# Editing a minibinder against dromaiocalcin-1-like

The target was dromaiocalcin-1-like from Characoidei, possibly a single domain of it.

Target sequence: MVHSPQLVLVQKNMTWEEALNYCRDTYTDLASLTSYEENALAVRKSTAAEVSHVWIGLHFVVRYWIWVDGHALEYKAWSGDEDPKCPARNLRCGALETDTNTWTHRDCGEKLNFLCYKK

Starting binder: NKIIDKIIKDLPEFREEVIKEMGEDSEAYKEFQRIADILKKHKGDPEAMKEALYRLRKLQEEVERAAQ

Backbone model:
Amino acid sequence: MVHSPQLVLVQKNMTWEEALNYCRDTYTDLASLTSYEENALAVRKSTAAEVSHVWIGLHFVVRYWIWVDGHALEYKAWSGDEDPKCPARNLRCGALETDTNTWTHRDCGEKLNFLCYKK
Amino acid sequence: NKIIDKIIKDLPEFREEVIKEMGEDSEAYKEFQRIADILKKHKGDPEAMKEALYRLRKLQEEVERAAQ
């Protein structure tokens, strides 16, 4: 039997890097949201827990946004119509905003709740 | 993953930035060389890719701090 990845909301306030390390230590990785359905599931889990912003596995590396777990960034839900092109040095981490079902780039040093996934 | 291929294609430009800010004899440039080697040779190894991308991010942050 092949198990689909499960989204896990971690209600601890951590910086993006702390959240990444926590997910990689405790589960598998900081979550990637690779479809409308996965994005909607992430929103429902966060909303049910009354969490409005959560870190996800989006990071800007060199010139491109990536999912840190290696999934292809083809499905996109940025709050603007396009990838943030030139994020300021400290604004290179992505979070899910549950009120709008969109992603925003934010200061990586903010302490937010976060989504891991578990295989 | 097409994004990994794009990153690899842009590595020569980032290499020049590393050399400009840190020097060819720097530990940063040696780290760049190791990261670039992993990205090119181990594209099919998810764990190696995750580690290389993490290291690339940290190197970019270091180089940008030096450029301030």
């Amino acid at each position: 039997m092949v198990h689909s990845p499960q989204l896990v909301l971690v209600q601890k306030n951590m910086t993006w890097e702390e959240a990444l390390n926590y997910c990689r230590d405790t589960y598998t990785d900081l979550a990637s949201l690779t479809s409308y359905e996965e994005n909607a599931l992430a929103v429902r889990k966060s909303t049910a827990a009354e969490v409005s912003h959560v870190w996800i596995g989006l990071h800007f590396v060199v010139r491109y946004w990536i999912w840190v777990d290696g999934h292809a960034l083809e499905y996109k839900a940025w709050s603007g119509d396009e990838d943030p092109k030139c994020p300021a040095r400290n604004l290179r981490c992505g979070a899910l905003e549950t009120d709008t079902n969109t992603w925003t780039h934010r200061d990586c040093g903010e302490k937010l709740n976060f989504l891991c996934y578990k295989k | 993953n097409k994004i990994i291929d794009k990153i690899i294609k842009d590595l020569p430009e980032f290499r020049e930035e590393v050399i400009k800010e840190m020097g060819e004899d720097s530990e940063a440039y040696k780290e760049f060389q190791r990261i670039a080697d992993i990205l090119k040779k181990h594209k099919g190894d998810p764990e190696a890719m995750k580690e290389a991308l993490y290291r690339l991010r940290k190197l970019q942050e270091e180089v940008e701090r030096a450029a301030q």

All structures and binding effects described here were computed, and none was measured.

## 1. Valine in place of Asn1

The binder's first residue, Asn1, hydrogen-bonded to the backbone of target Gly70. Valine there appeared detrimental to predicted binding, and the starting design remained the template. The variant could not be placed reliably on the target. Valine's side chain cannot form hydrogen bonds, so the terminus may have lost an anchor.

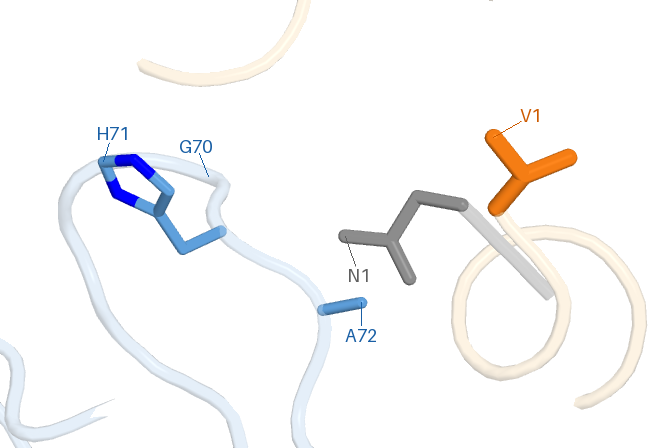
Valine in place of Asn1 near target Gly70, His71 and Ala72, with the old side chain gray, the new one orange and target residues blue. These views use one predicted model apiece and draw its polar contacts as dashes; a bond that most other predictions lack is treated as absent in the text.

## 2. Leucine in place of Ile3

Ile3, in the binder's first helix, rested against target Tyr64 and Leu73. Modelled engagement of the target by the leucine variant waned, and the template stood. No dependable pose emerged. Leucine branches farther from the backbone than isoleucine, a shape that may fit this spot less well.

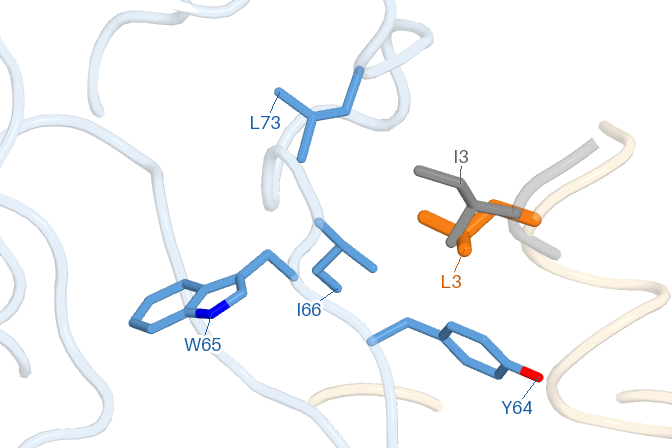
Leucine in place of Ile3, with target Tyr64, Trp65, Ile66 and Leu73.

## 3. Serine in place of Asp10

Asp10, in the first helix, lay against target Arg63 and Tyr64, forming a salt bridge with the arginine and a hydrogen bond with the tyrosine. Per the model, binding moved upward with serine, and this design became the template.

Ser10 only touched Arg63. Binder Ile3 reached target Ile66, while binder Ile7 left Tyr64. These contacts do not readily explain the gain, though a small neutral residue may cost less to shield from water than a carboxylate.

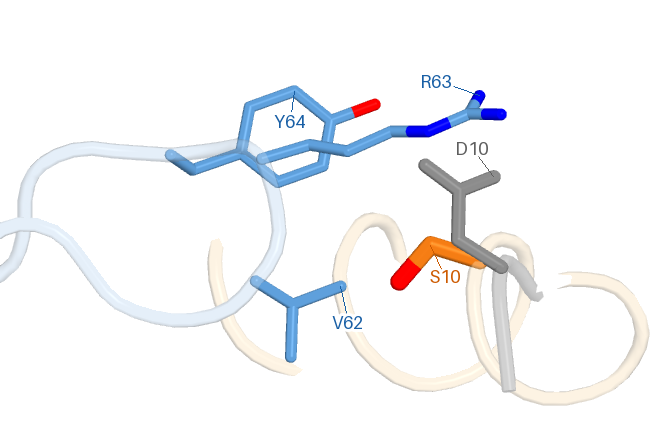
Serine in place of Asp10, with target Val62, Arg63 and Tyr64.

## 4. Isoleucine in place of Gln60

Gln60, in the binder's third helix, hydrogen-bonded to the backbone of target Val62. The predicted effect of isoleucine on affinity was strongly detrimental, and the edit was dropped. The complex's arrangement became uncertain. A hydrocarbon side chain would leave that backbone group without its partner, a plausible cause.

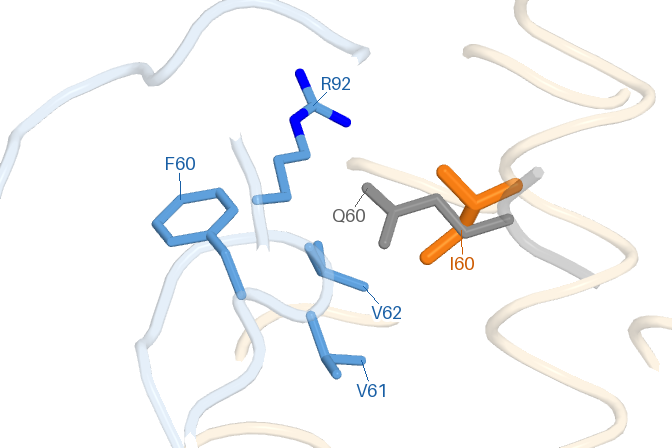
Isoleucine in place of Gln60, with target Phe60, Val61, Val62 and Arg92.

## 5. Methionine in place of Arg57

Arg57, in the third helix, lay against target Trp16, His59 and Val61 and formed a salt bridge with Glu17. With methionine, binding was expected to increase, and the edit joined Ser10 in the template.

Met57 gave up the salt bridge but kept the other contacts, and binder Asn1 gained target Ala72. This largely nonpolar patch probably suited a flexible, uncharged chain better.

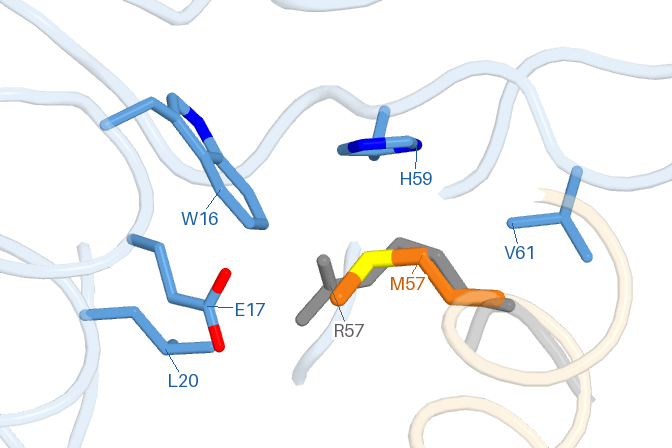
Methionine in place of Arg57, with target Trp16, Glu17, Leu20, His59 and Val61.

## 6. Isoleucine in place of Lys6

Lys6, in the first helix, leaned on target Tyr64. Isoleucine appeared harmful to computed binding and was not kept. Ile6 still met Tyr64, but binder Asn1 lost target Ala72 and binder Lys50 lost target Arg24. The stiffer, branched side chain may have shifted how the binder sat.

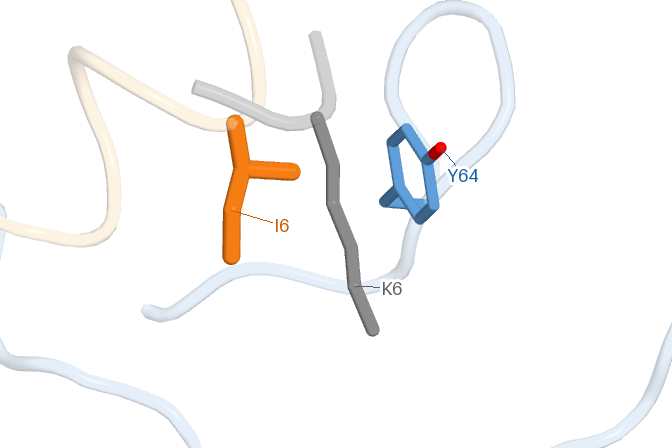
Isoleucine in place of Lys6, with target Tyr64.

## 7. Tyrosine in place of Asn1

The template's Asn1 now touched target Ala72 as well as bonding to the Gly70 backbone. Predicted engagement by the tyrosine variant weakened, so asparagine stayed. Tyr1 made no lasting contact with the target. Its hydroxyl, at the far end of a large ring, probably could not substitute for the short amide.

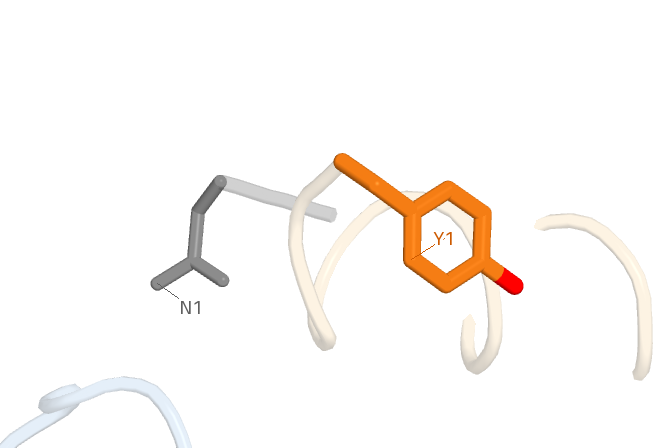
Tyrosine in place of Asn1, with the old binder laid onto the new pose and no target residue near enough to draw.

## 8. Valine in place of Leu53

Leu53, in the third helix, sat against target Ile66. Per the model, binding with valine moved neither clearly up nor down, and the template was retained. Val53 only grazed target Val61 and Ile66. Binder Asn1 lost its contacts, while binder Tyr54 settled against target Glu17, so losses and gains may have offset each other.

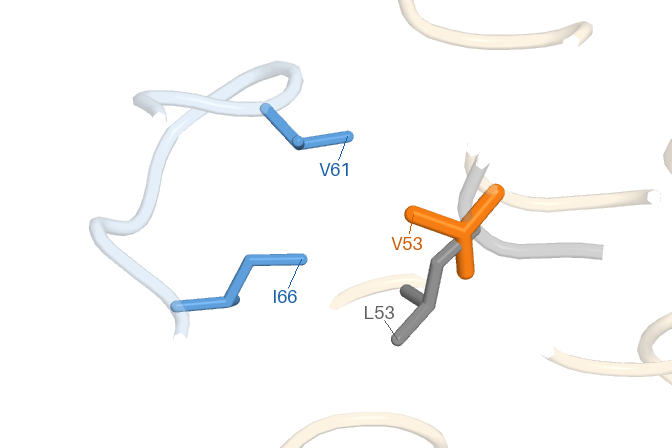
Valine in place of Leu53, with target Val61 and Ile66.

## 9. Glutamate in place of Lys58

Lys58, in the third helix, formed a salt bridge with target Glu17. The expected effect of glutamate on affinity was detrimental, and lysine remained. Glu58 put a negative charge beside Glu17, likely turning attraction into repulsion, even though binder Glu61 no longer sat close to that residue.

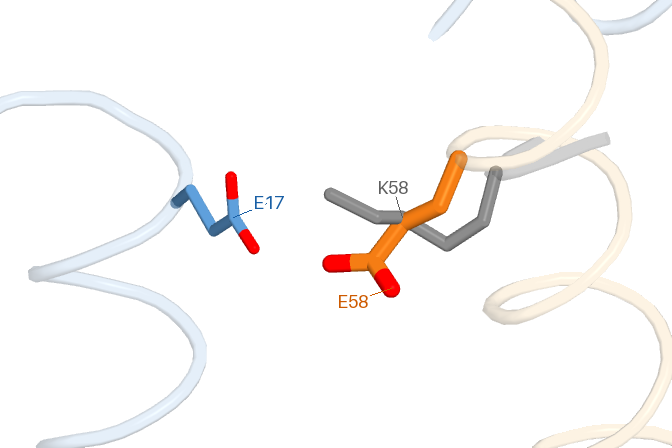
Glutamate in place of Lys58, with target Glu17.

## 10. Threonine in place of Ile3

The template's Ile3 contacted target Ile66 and Leu73. With threonine, binding was expected to increase greatly, and the new template carried Thr3, Ser10 and Met57.

Thr3 kept Ile66 and hydrogen-bonded to the Leu73 backbone, while binder Ile7 came to rest on target Val61, Tyr64 and Ile66. Threonine branches near the backbone like isoleucine, but is smaller and bears a hydroxyl. That combination probably anchored the helix and let it sit closer.

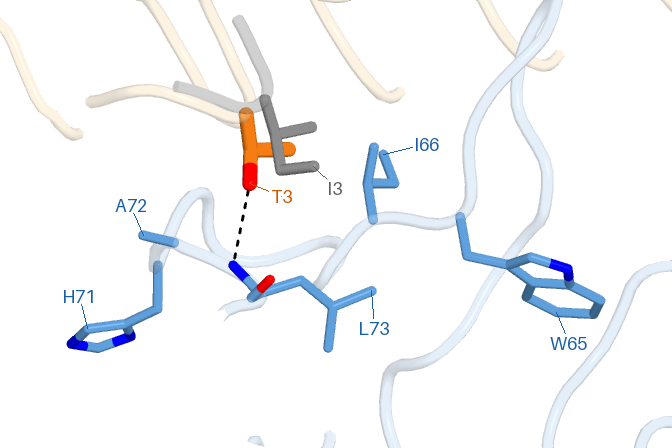
Threonine in place of Ile3, with target Trp65, Ile66, His71, Ala72 and Leu73.

## 11. Isoleucine in place of Phe14

Phe14, in the first helix, pressed against target Val62. Isoleucine appeared highly detrimental to predicted binding and was discarded. Ile14 still reached Val62, and binder Gln60 gained contact with target Val61 and Val62, but binder Ile7 lost Val61, Tyr64 and Ile66. The ring's bulk may have helped position the helix.

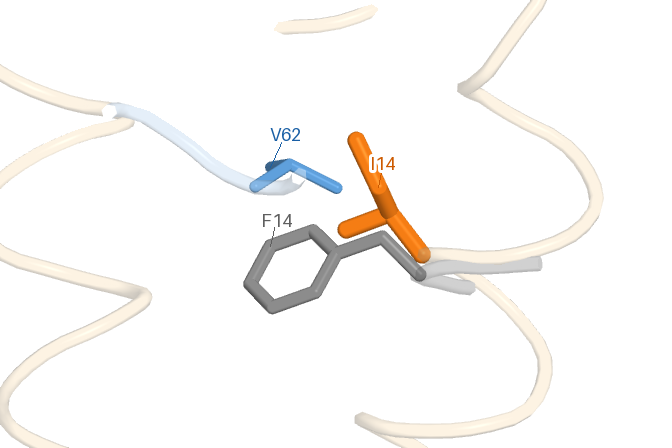
Isoleucine in place of Phe14, with target Val62.

## 12. Lysine in place of Glu13

Glu13, in the first helix, formed a salt bridge with target Arg63. Modelled engagement by the lysine variant persisted about unchanged, and so did the template. Lys13 placed a positive charge near Arg63 at no evident cost, perhaps because water screened the pair.

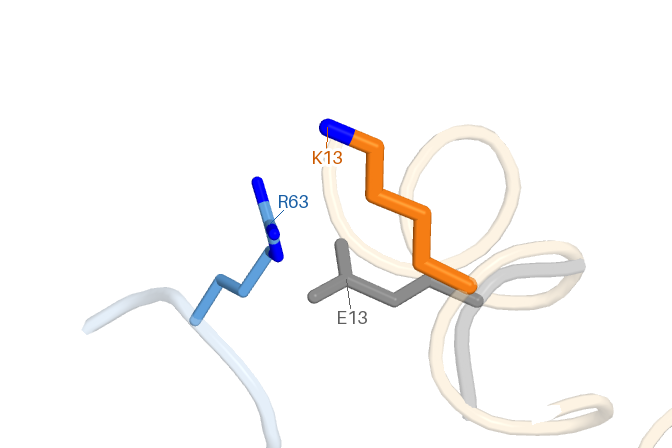
Lysine in place of Glu13, with target Arg63.

## 13. Lysine in place of Tyr54

Tyr54, in the third helix, hydrogen-bonded to target Glu17 and lay against Leu20. Per the model, binding moved sharply downward with lysine, so tyrosine was kept.

Lys54 bonded to target Asn21 instead. Binder Ser10, Glu13 and Met57 gained contacts, but Thr3 lost its bond to target Leu73 and Ile7 left target Tyr64. Removing the ring from Leu20 may have unsettled the wider interface.

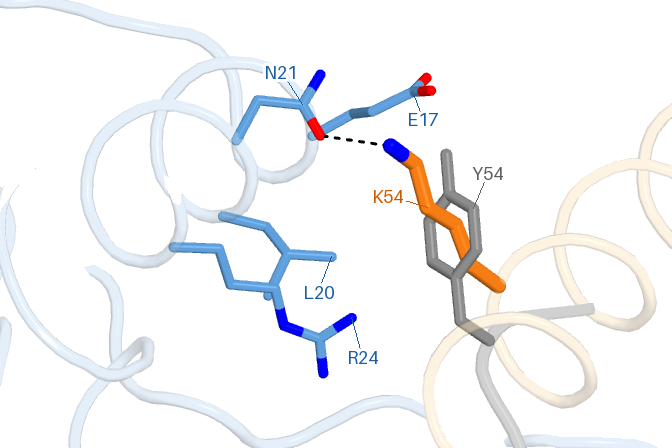
Lysine in place of Tyr54, with target Glu17, Leu20, Asn21 and Arg24.

## 14. Glutamine in place of Glu13

The template's Glu13 still paired with target Arg63. Essentially no effect on affinity was expected from glutamine, and the edit was not adopted. Gln13 hydrogen-bonded to Arg63. With negative, positive and neutral residues faring alike, this salt bridge seemed to contribute little.

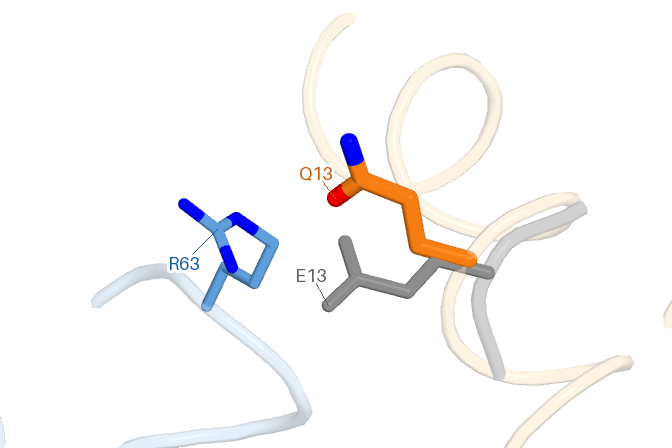
Glutamine in place of Glu13, with target Arg63.

## 15. Serine in place of Asn1

Binder Asn1 still held the target's Gly70 backbone and touched Ala72. With serine, binding was expected to decrease, and the template stood. Ser1 merely brushed Gly70. Together with valine and tyrosine, this suggested that the position needed both asparagine's reach and its polarity.

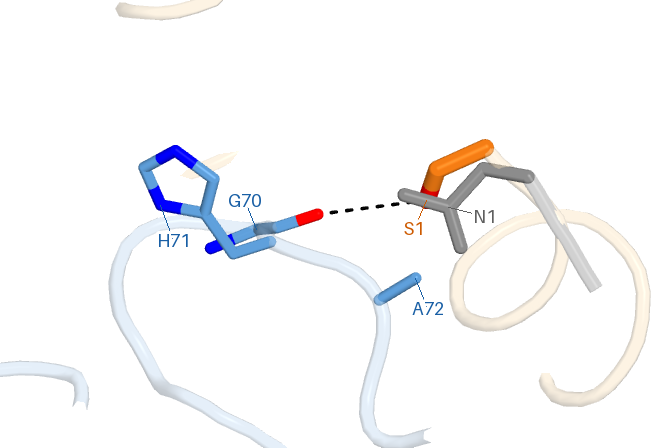
Serine in place of Asn1, with target Gly70, His71 and Ala72.

## 16. Lysine in place of Glu64

Glu64, late in the third helix, touched target Arg89 and formed a salt bridge with Arg92. Lysine appeared severely detrimental to computed binding and was set aside. Lys64 lay against both arginines, with its charge near Arg92, and binder Ile7 lost target Tyr64. Repulsion from this positive patch was the likely cause.

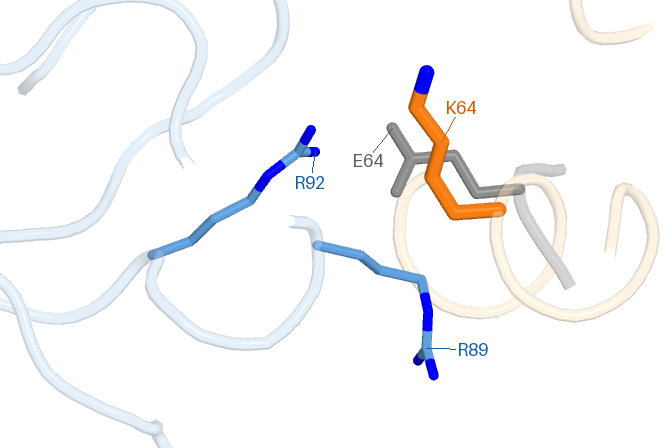
Lysine in place of Glu64, with target Arg89 and Arg92.

## 17. Leucine in place of Phe14

Binder Phe14 still rested on target Val62. Predicted engagement by the leucine variant waned steeply, and phenylalanine stayed. Leu14 kept Val62, and the small contact changes elsewhere did not explain so large a drop. As with isoleucine, a smaller aliphatic group apparently could not replace the ring.

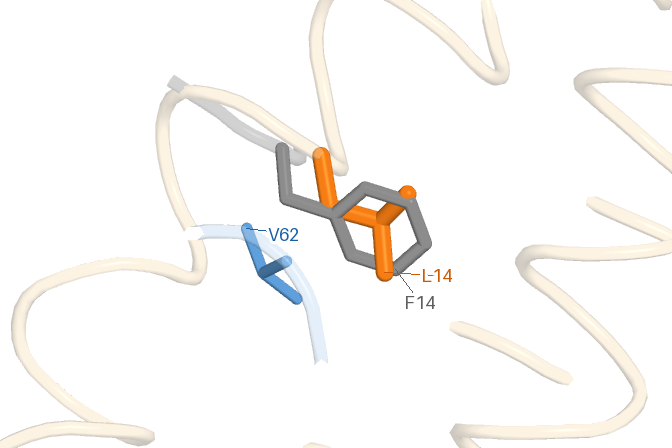
Leucine in place of Phe14, with target Val62.

## What the target wants from a binder

The best design was design 10, with threonine in place of Ile3, serine in place of Asp10 and methionine in place of Arg57. Its predicted binding was far better than the starting binder's, and its interface was modelled with confidence.

Final binder: NKTIDKIIKSLPEFREEVIKEMGEDSEAYKEFQRIADILKKHKGDPEAMKEALYRLMKLQEEVERAAQ

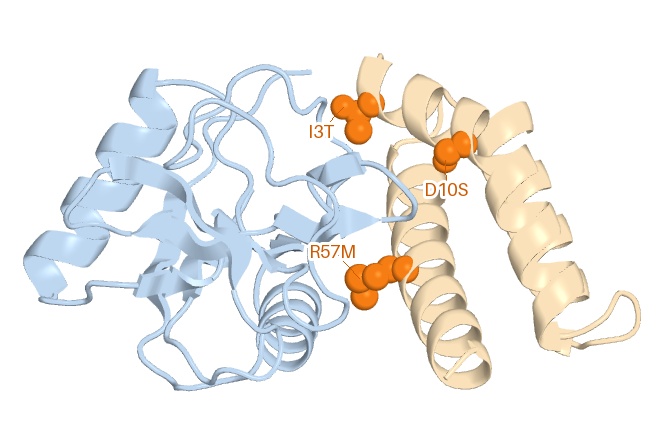
The final complex, with the target pale blue, the binder pale orange and side chains that differ from the start as orange spheres.

The predictions favored a nonpolar center, with binder Met57 against target Trp16, His59 and Val61, Phe14 against Val62, and Tyr54 against Leu20. Binder Ile7 and Leu56 also covered this center but were never edited. Beside target Tyr64 and Arg63, lysine was preferred to isoleucine at binder position 6, and serine to aspartate at 10.

They also favored polar side chains that reached the target's backbone: binder Asn1 to Gly70, Thr3 to Leu73 and Gln60 to Val62. Charge mattered selectively, with binder Lys58 suiting target Glu17 and binder Glu64 suiting the Arg89 and Arg92 patch. Binder position 13 tolerated either charge or none, and 53 tolerated valine.

The edits to avoid, by these predictions, were replacing the backbone-bonding residues with hydrophobic ones, shortening Asn1, removing the rings at binder positions 14 and 54, and reversing the charges at 58 and 64.